# Side-chain replacements in a minibinder against cytochrome c

The target was cytochrome c from *Echinicola*.

Target sequence: MIKAALTTVLVFTYLGWGAISLPPQDDLKASIKRGEEVYKDFCITCHMPDGKGVEGTFPPLAGADFLLEKRKESIHAIKYGLSGKISVNGQTYNNTMTNLRLYDDEVADVMNYILNTWGNKSTKKVTEKEVKNIEEGKPTAK

Starting binder sequence: DDDELEILKNMFKFMMFIIKMVRNGDDEEEIEYYFNTLRTLFDNFLKSRTKKNKRSPRYKRMLSNYIEVIQQQMKELEEKIKKKLKRRSR

A model of the two together, with the target as the first chain:
Amino acid sequence: MIKAALTTVLVFTYLGWGAISLPPQDDLKASIKRGEEVYKDFCITCHMPDGKGVEGTFPPLAGADFLLEKRKESIHAIKYGLSGKISVNGQTYNNTMTNLRLYDDEVADVMNYILNTWGNKSTKKVTEKEVKNIEEGKPTAK
Amino acid sequence: DDDELEILKNMFKFMMFIIKMVRNGDDEEEIEYYFNTLRTLFDNFLKSRTKKNKRSPRYKRMLSNYIEVIQQQMKELEEKIKKKLKRRSR
Repeated sequence: MIKAALTTVLVFTYLGWGAISLPPQDDLKASIKRGEEVYKDFCITCHMPDGKGVEGTFPPLAGADFLLEKRKESIHAIKYGLSGKISVNGQTYNNTMTNLRLYDDEVADVMNYILNTWGNKSTKKVTEKEVKNIEEGKPTAK
Repeated sequence: DDDELEILKNMFKFMMFIIKMVRNGDDEEEIEYYFNTLRTLFDNFLKSRTKKNKRSPRYKRMLSNYIEVIQQQMKELEEKIKKKLKRRSR
């Protein structure tokens, strides 16, 4: 009991030094937690606390086929804004989402929050590098 | 003691009210009155903004984003209102 618990505790106390040698893997849970704050500050007034948006005006994120099926386009929309007609869950939206001027790490964090909230689930973490690699020109999927 | 961000959040709520009136086909004179009121309030807010504030950079980014969102959505709303008025005047 003490032997197994002390081994676990010693490993954890020494992780202060050993954890420094690990690359800073941005754990998905931490990214989601930071992303919630980004969502509250920049997204919530349009997409609502429940991610359902406003029918006919602001598309949903909760259970949204656009978000879940068009990852690069979703990242591009947050990073650069979005205008023109899109379809979300069979409903047409033709509104403009302005460029929010978020940093690449904030875009990654809010994407991870959105992809893992309101019943959405995605095990593939969005990284800052992935966001950085999405350039302003047309996204690959239009 | 008025927080600029809270003022903009309230204008956004007012704008959403007008957007819903337009979608519902509510009275066009009433819609135009409320839209002109919102436009006046927003223009006065922009004129009276203090440039000298000690808010965090994050707060200032939120402020700028709210302003831009309201501007864009008001432009689209104005176009919808003008389109409806044109149809009636024919």

All structures and binding effects described here were predicted by computation, and none was measured.

## Trial 1: K20I+M62I+Q72V

In the starting binder's third helix, M62 lay against target D41 and F42, and Q72 against target T96 and T98. K20, in the first helix, had no steady partner. Predicted affinity rose, and this variant became the parent sequence for further replacements. I62 kept both contacts, V72 kept T96, and binder I19 and E68 gained target T57 and T98, respectively. Compact, branched side chains may have seated the helices better, but their individual contributions were not separated.

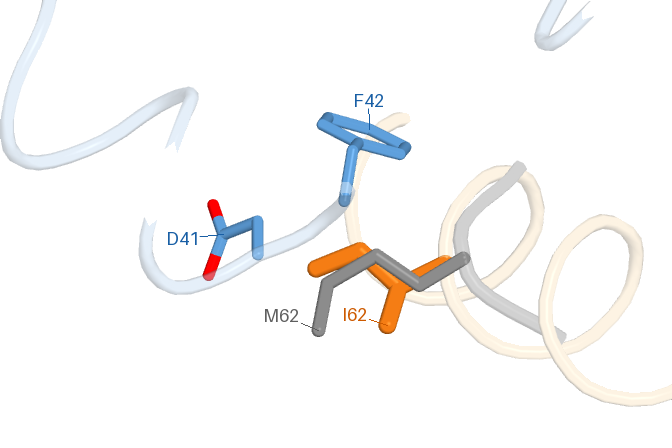
M62I beside target D41 and F42, with the old side chain gray, the new one orange and target residues blue. These views use one predicted model apiece and draw its polar contacts as dashes; only those that persist from model to model count as bonds in the text.

## Trial 2: F12Y

Binder F12, in the first helix, rested on target T45 and C46. Tyrosine underperformed in silico and was dropped. It hydrogen-bonded to the T45 backbone but lost C46, suggesting that the polar bond did not repay the lost packing.

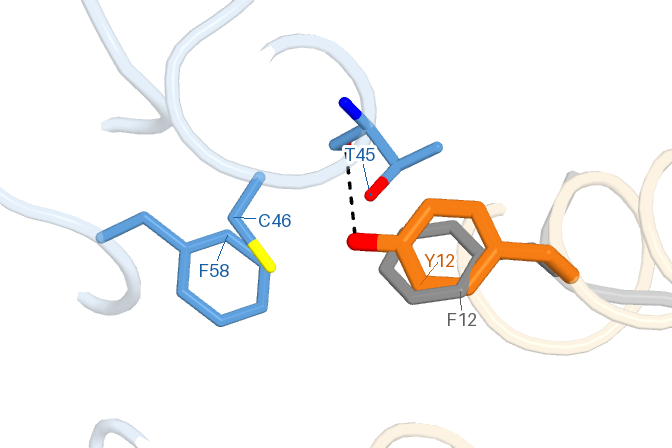
F12Y beside target T45, C46 and F58.

## Trial 3: L8Q

L8, in the binder's first helix, made no lasting target contact. Glutamine was predicted to be beneficial and entered the parent sequence. It too lacked a partner, and binder R61 lost its contact with target F42, so the contacts did not explain the gain.

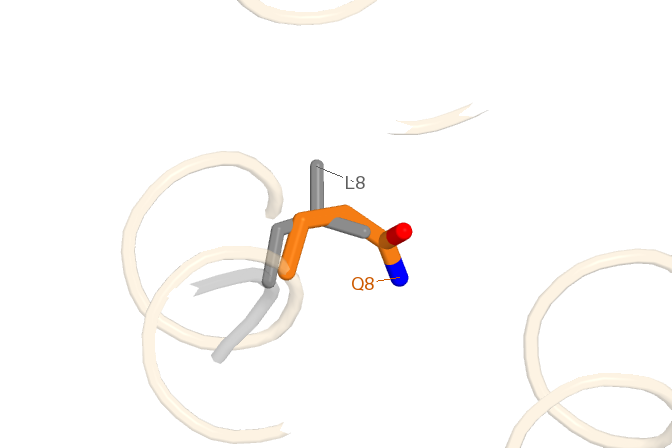
L8Q, with no target residue close enough to draw.

## Trial 4: I62T+K80R

Binder I62 touched target D41 and F42, while K80, farther along the third helix, grazed target G56 and T57. Predicted affinity fell sharply, and the pair was rejected. No reliable binding arrangement emerged. A smaller, polar threonine may have covered the F42 ring poorly, although K80R could also have contributed.

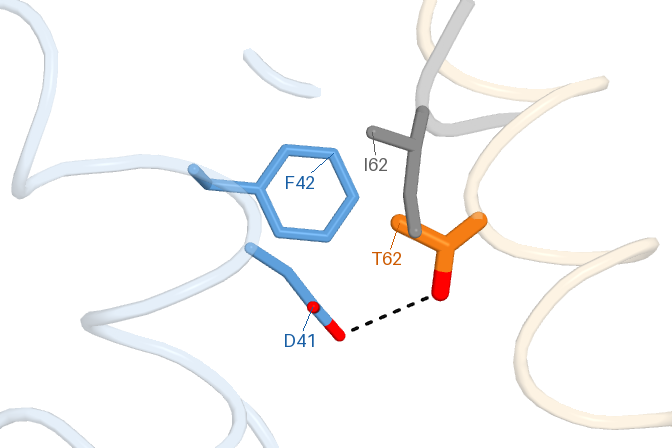
I62T beside target D41 and F42.

## Trial 5: V72H

Binder V72 sat against T96 in a target loop. Histidine was computed to be strongly unfavorable, so valine stayed. H72 hydrogen-bonded to T96 and also touched target T98, but binder E76 lost its own bond to T96. The bulkier ring may have disrupted a more useful interaction than it supplied.

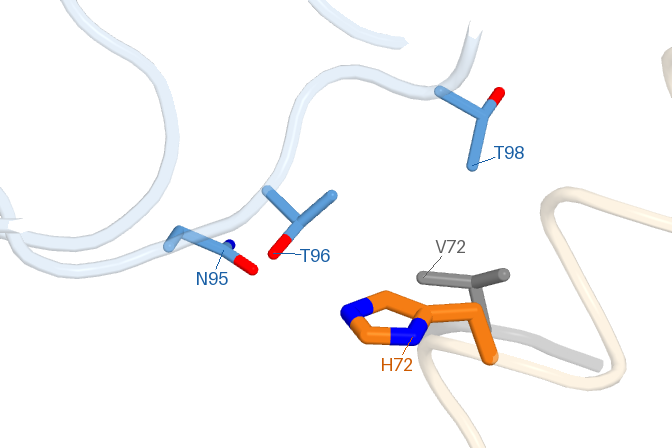
V72H beside target N95, T96 and T98.

## Trial 6: M16I+Y66H

Binder M16, in the first helix, contacted target V54 and F58, and Y66, in the third, leaned on target T45. The modelled interaction got stronger, and both replacements joined the parent sequence.

H66 kept the T45 contact and added a hydrogen bond to it, whereas I16 only brushed target T45, M48, V54 and F58. Binder K9 now reached T45, and binder F12 reached F58. Pairing histidine with the threonine hydroxyl plausibly helped, as might the room left by a shorter residue 16, but neither replacement was tested alone.

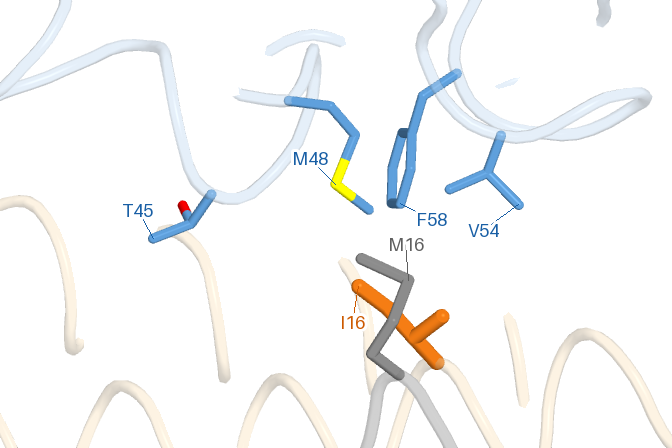
M16I beside target T45, M48, V54 and F58.

## Trial 7: G25S+S64A+R88A

Binder G25, in a loop, and S64 and R88, in the third helix, all lacked steady target contacts. The combination was predicted to be highly deleterious and was discarded. The new residues also lacked partners, yet the binder shifted. Its F12 lost target C46 and F58, while its K9 traded target T45 for a salt bridge to D41. Glycine permits unusual backbone angles, so its loss may have altered the loop and repositioned the helices, though this was not isolated.

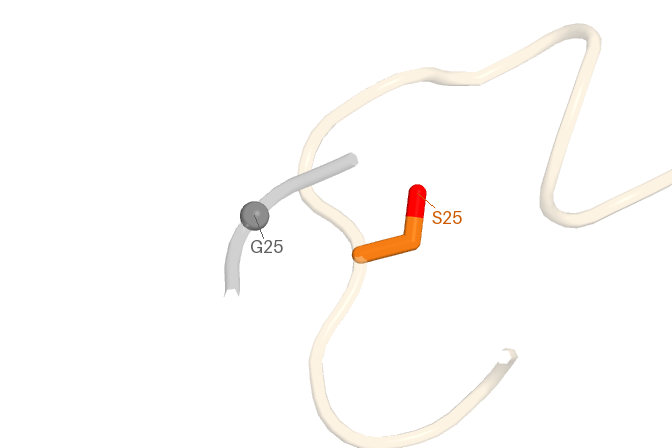
G25S, with the old binder laid onto the new pose and no target residue close enough to draw.

## Trial 8: F12Y+N65A+V69T

Binder F12 now touched target T45, C46 and F58. In the third helix, N65 contacted target F42 and L100 and hydrogen-bonded to R101 and the L100 backbone, while binder V69 skimmed target C46, T98 and L100. The set was predicted to be neutral, leaving the parent sequence unchanged.

Y12 lost F58, A65 retained only F42, and T69 hydrogen-bonded to T98. Binder H66 left T45 for the target D41 backbone, and binder R61 bonded to the R101 backbone. The new bonds may have offset the losses.

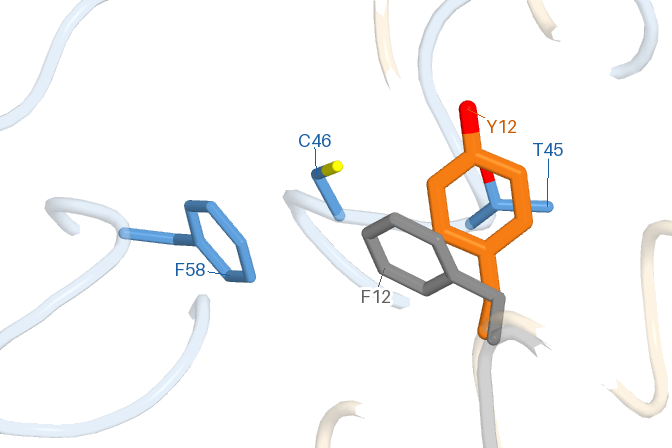
F12Y with target T45, C46 and F58.

## Trial 9: N24Q

N24, in the binder's first helix, had no steady partner on the target. Predicted affinity stayed about level, and the replacement was not kept. Glutamine made no contact either, consistent with a conservative change outside the interface.

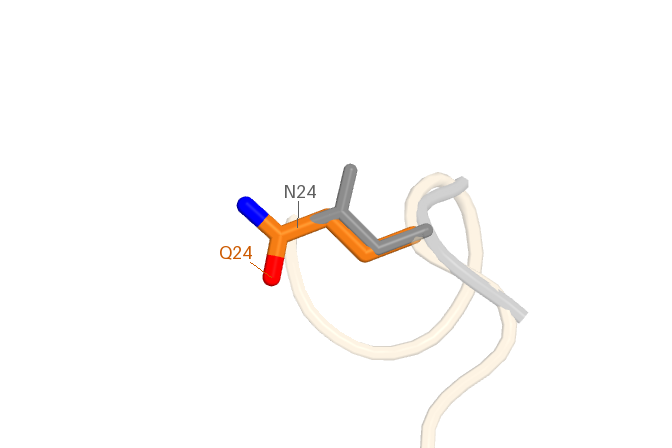
N24Q, with no target residue within drawing range.

## Trial 10: N65A+V69T

Binder N65 engaged target F42, L100 and R101, and binder V69 lightly touched target C46, T98 and L100. The pair performed much like the parent sequence in silico and was not adopted. A65 kept only F42, and T69 remained marginal. Binder R61 again bonded to the R101 backbone, and binder I16 settled against target V54 and F58, perhaps compensating for the lost asparagine bonds.

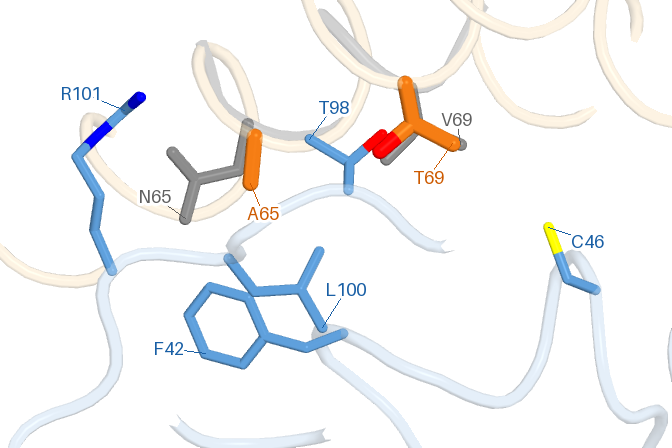
N65A+V69T beside target F42, C46, T98, L100 and R101.

## Trial 11: M15L+K84L

Neither M15, in the binder's first helix, nor K84, in its third, consistently touched the target. The computed effect was neutral, and the parent sequence stood. Both leucines also stayed clear, which probably explained the indifference.

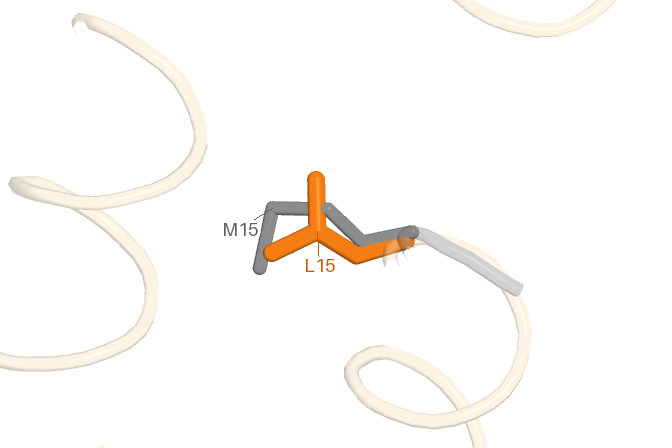
M15L, with no target residue near enough to show.

## Trial 12: F12Y

Binder F12, resting on target T45, C46 and F58, was again replaced alone, now in a parent sequence carrying Q8, I16 and H66. The modelled interaction was essentially unchanged, and phenylalanine was retained. Y12 lost F58 but held T45 and, unlike in trial 2, C46. Binder H66 exchanged its T45 hydrogen bond for one to the target D41 backbone. Tolerance of the added hydroxyl apparently depended on the surrounding residues.

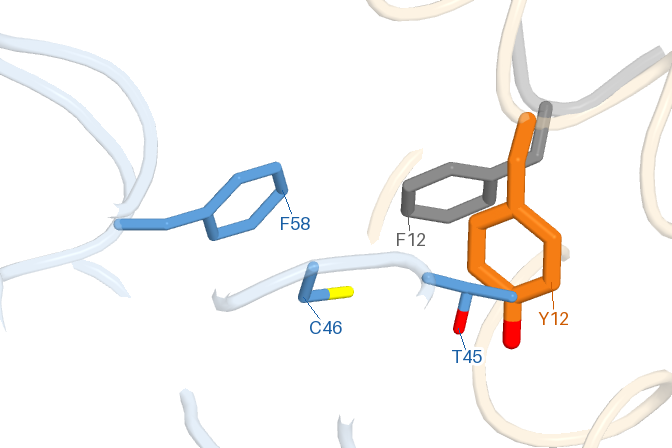
F12Y alongside target T45, C46 and F58.

## Trial 13: F12H+E68D

Binder F12 covered target T45, C46 and F58, while E68, in the third helix, touched target T98 and formed a salt bridge with R101. The pair was computed to be unfavorable and was dropped. H12 bonded to the T45 backbone but lost F58, and D68 kept the salt bridge but lost T98. Either the more polar ring or the shorter acid could have weakened packing.

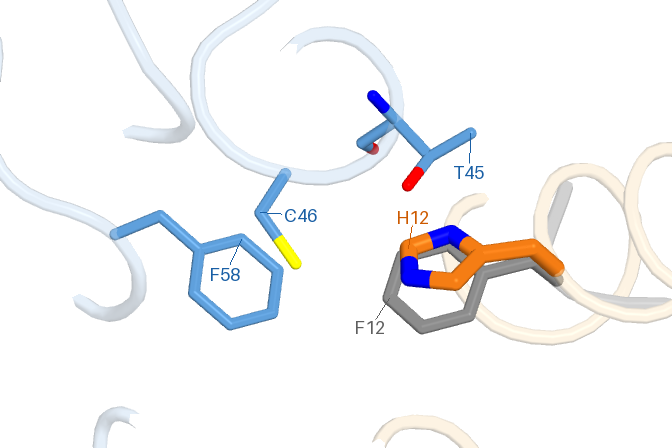
F12H beside target T45, C46 and F58.

## Trial 14: I16V+I62V+E76P

Binder I16 grazed target T45, M48, V54 and F58. In the third helix, I62 met target D41 and F42, and E76 hydrogen-bonded to target T96. This variant underperformed the parent sequence in silico and was set aside. V16 brushed only V54 and F58, V62 kept both partners, and P76 lost the bond. Proline may also have distorted the helix, although the smaller valines could have shared the cost.

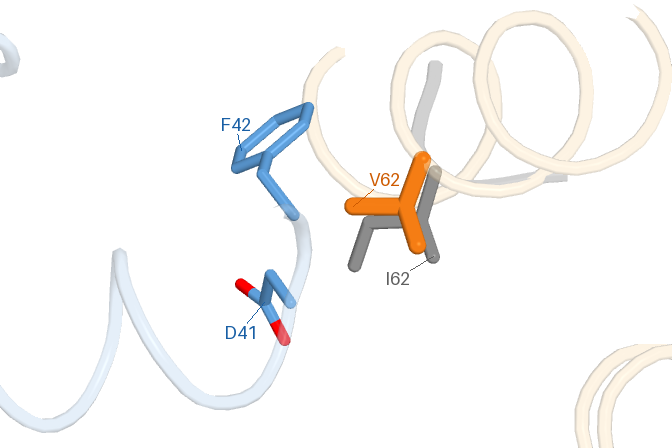
I62V beside target D41 and F42.

## Trial 15: F12L

The ring of binder F12 spanned target T45, C46 and F58. With leucine, predicted affinity fell, so phenylalanine remained. L12 reached only T45, and binder N65 and H66 lost their hydrogen bonds to target R101 and T45, respectively. Hydrophobicity alone seemed insufficient without the reach of an aromatic ring.

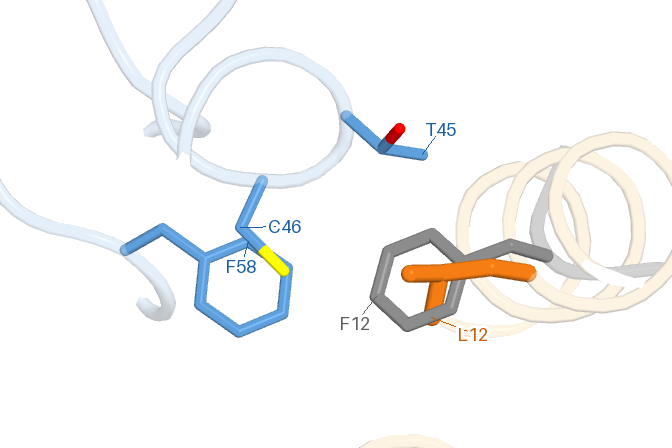
F12L beside target T45, C46 and F58.

## Trial 16: R23Y+Q73S

Binder R23, in the first helix, hydrogen-bonded to the target E55 backbone. Q73, in the third, lay against target F58 and bonded to N95 and the T96 backbone. The modelled interaction got much weaker, and neither replacement was kept.

Y23 bonded to target E55 and Q91 and touched G56, but S73 merely grazed F58. Serine was probably too short to bridge the target loops, and new bonds from binder E76 to N95 and T96 did not rescue the design. A cost from R23Y could not be excluded.

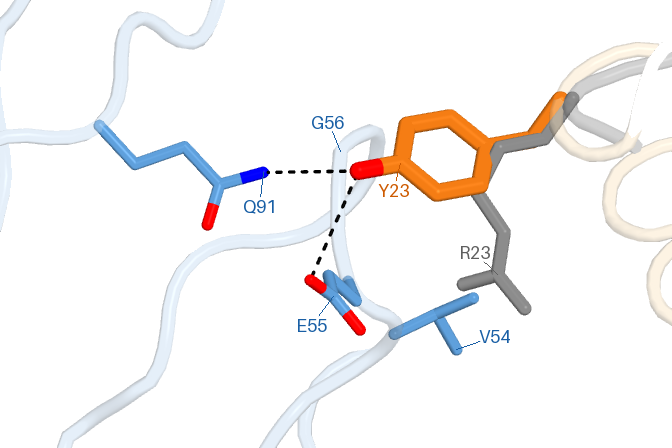
R23Y beside target V54, E55, G56 and Q91.

## Trial 17: S89A+R90Q

S89 and R90, at the binder's C-terminus, had no persistent target contacts. Their replacement was predicted to be neutral and was not carried forward. The new residues were equally unengaged, suggesting that this end contributed little to recognition.

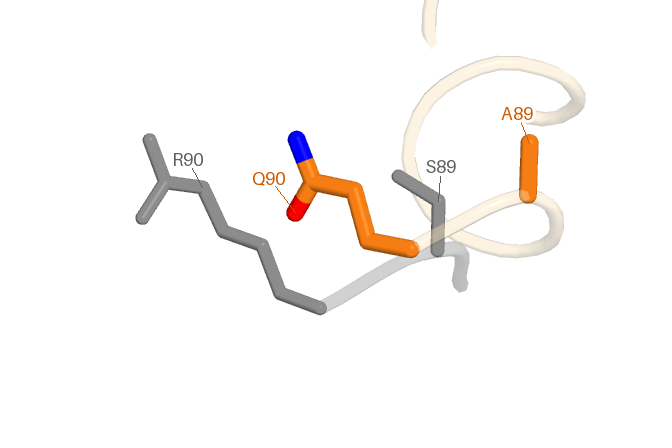
S89A+R90Q, with no target residue close enough to draw.

## Trial 18: F12L+Q73R

Binder F12 contacted target T45, C46 and F58, and binder Q73 linked target F58, N95 and T96. The pair was computed to be severely unfavorable and was rejected. The binder could not be placed with confidence. Since F12L alone had cost less, arginine probably added to the damage, perhaps because its long, charged side chain could not reproduce glutamine's fit.

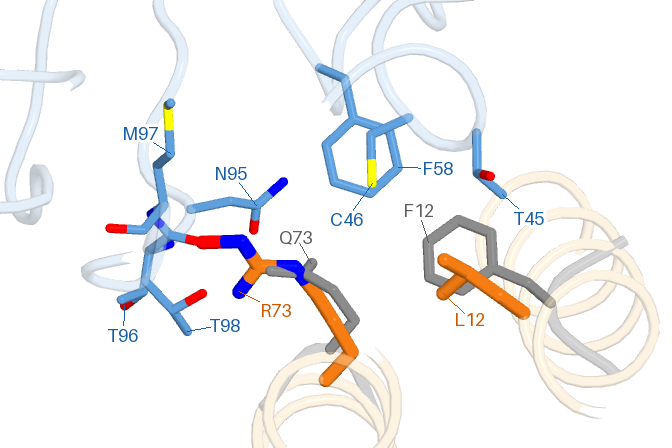
F12L+Q73R beside target T45, C46, F58 and N95 through T98.

## The resulting design and what the target favored

The best design came from trial 6 and carried L8Q+M16I+K20I+M62I+Y66H+Q72V. It far outperformed the starting binder in silico, with a confidently predicted interface.

Final binder sequence: DDDELEIQKNMFKFMIFIIIMVRNGDDEEEIEYYFNTLRTLFDNFLKSRTKKNKRSPRYKRILSNHIEVIQVQMKELEEKIKKKLKRRSR

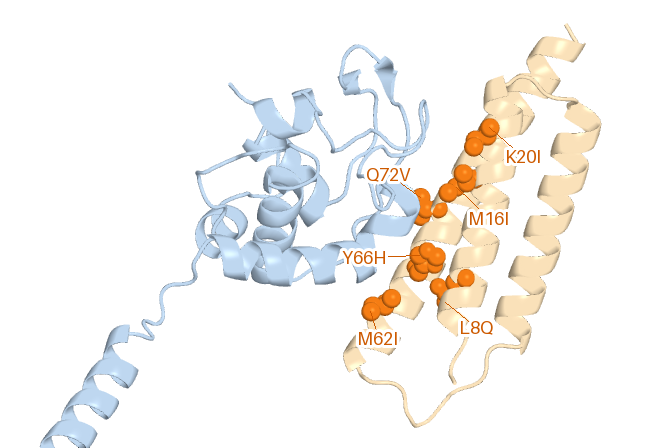
The final complex, with the target pale blue, the binder pale orange and side chains that differ from the start as orange spheres.

The predictions favored a nonpolar center: phenylalanine at binder position 12 against target T45, C46 and F58, isoleucine at 62 against target D41 and F42, and a compact valine at 72 against target T96. Binder I19 extended this packing to target T57 and F58.

Around it, the favored design placed hydrogen-bonding side chains, with H66 at target T45, Q73 at target N95 and T96, E76 at target T96, and R23 at the target E55 backbone. Binder E68 paired with target R101, while binder R58 and R61, which were never varied, met the acidic patch of target D41 and E106. The bonds of binder N65 appeared replaceable, at least alongside V69T.

The predictions disfavored leucine at binder position 12 and histidine at 72, and tyrosine at 12 was neutral at best. Combined replacements argued, less specifically, against threonine at 62, serine or arginine at 73, proline at 76 and loss of the loop glycine at 25. An added hydrogen bond did not reliably raise predicted affinity when existing contacts were lost in exchange.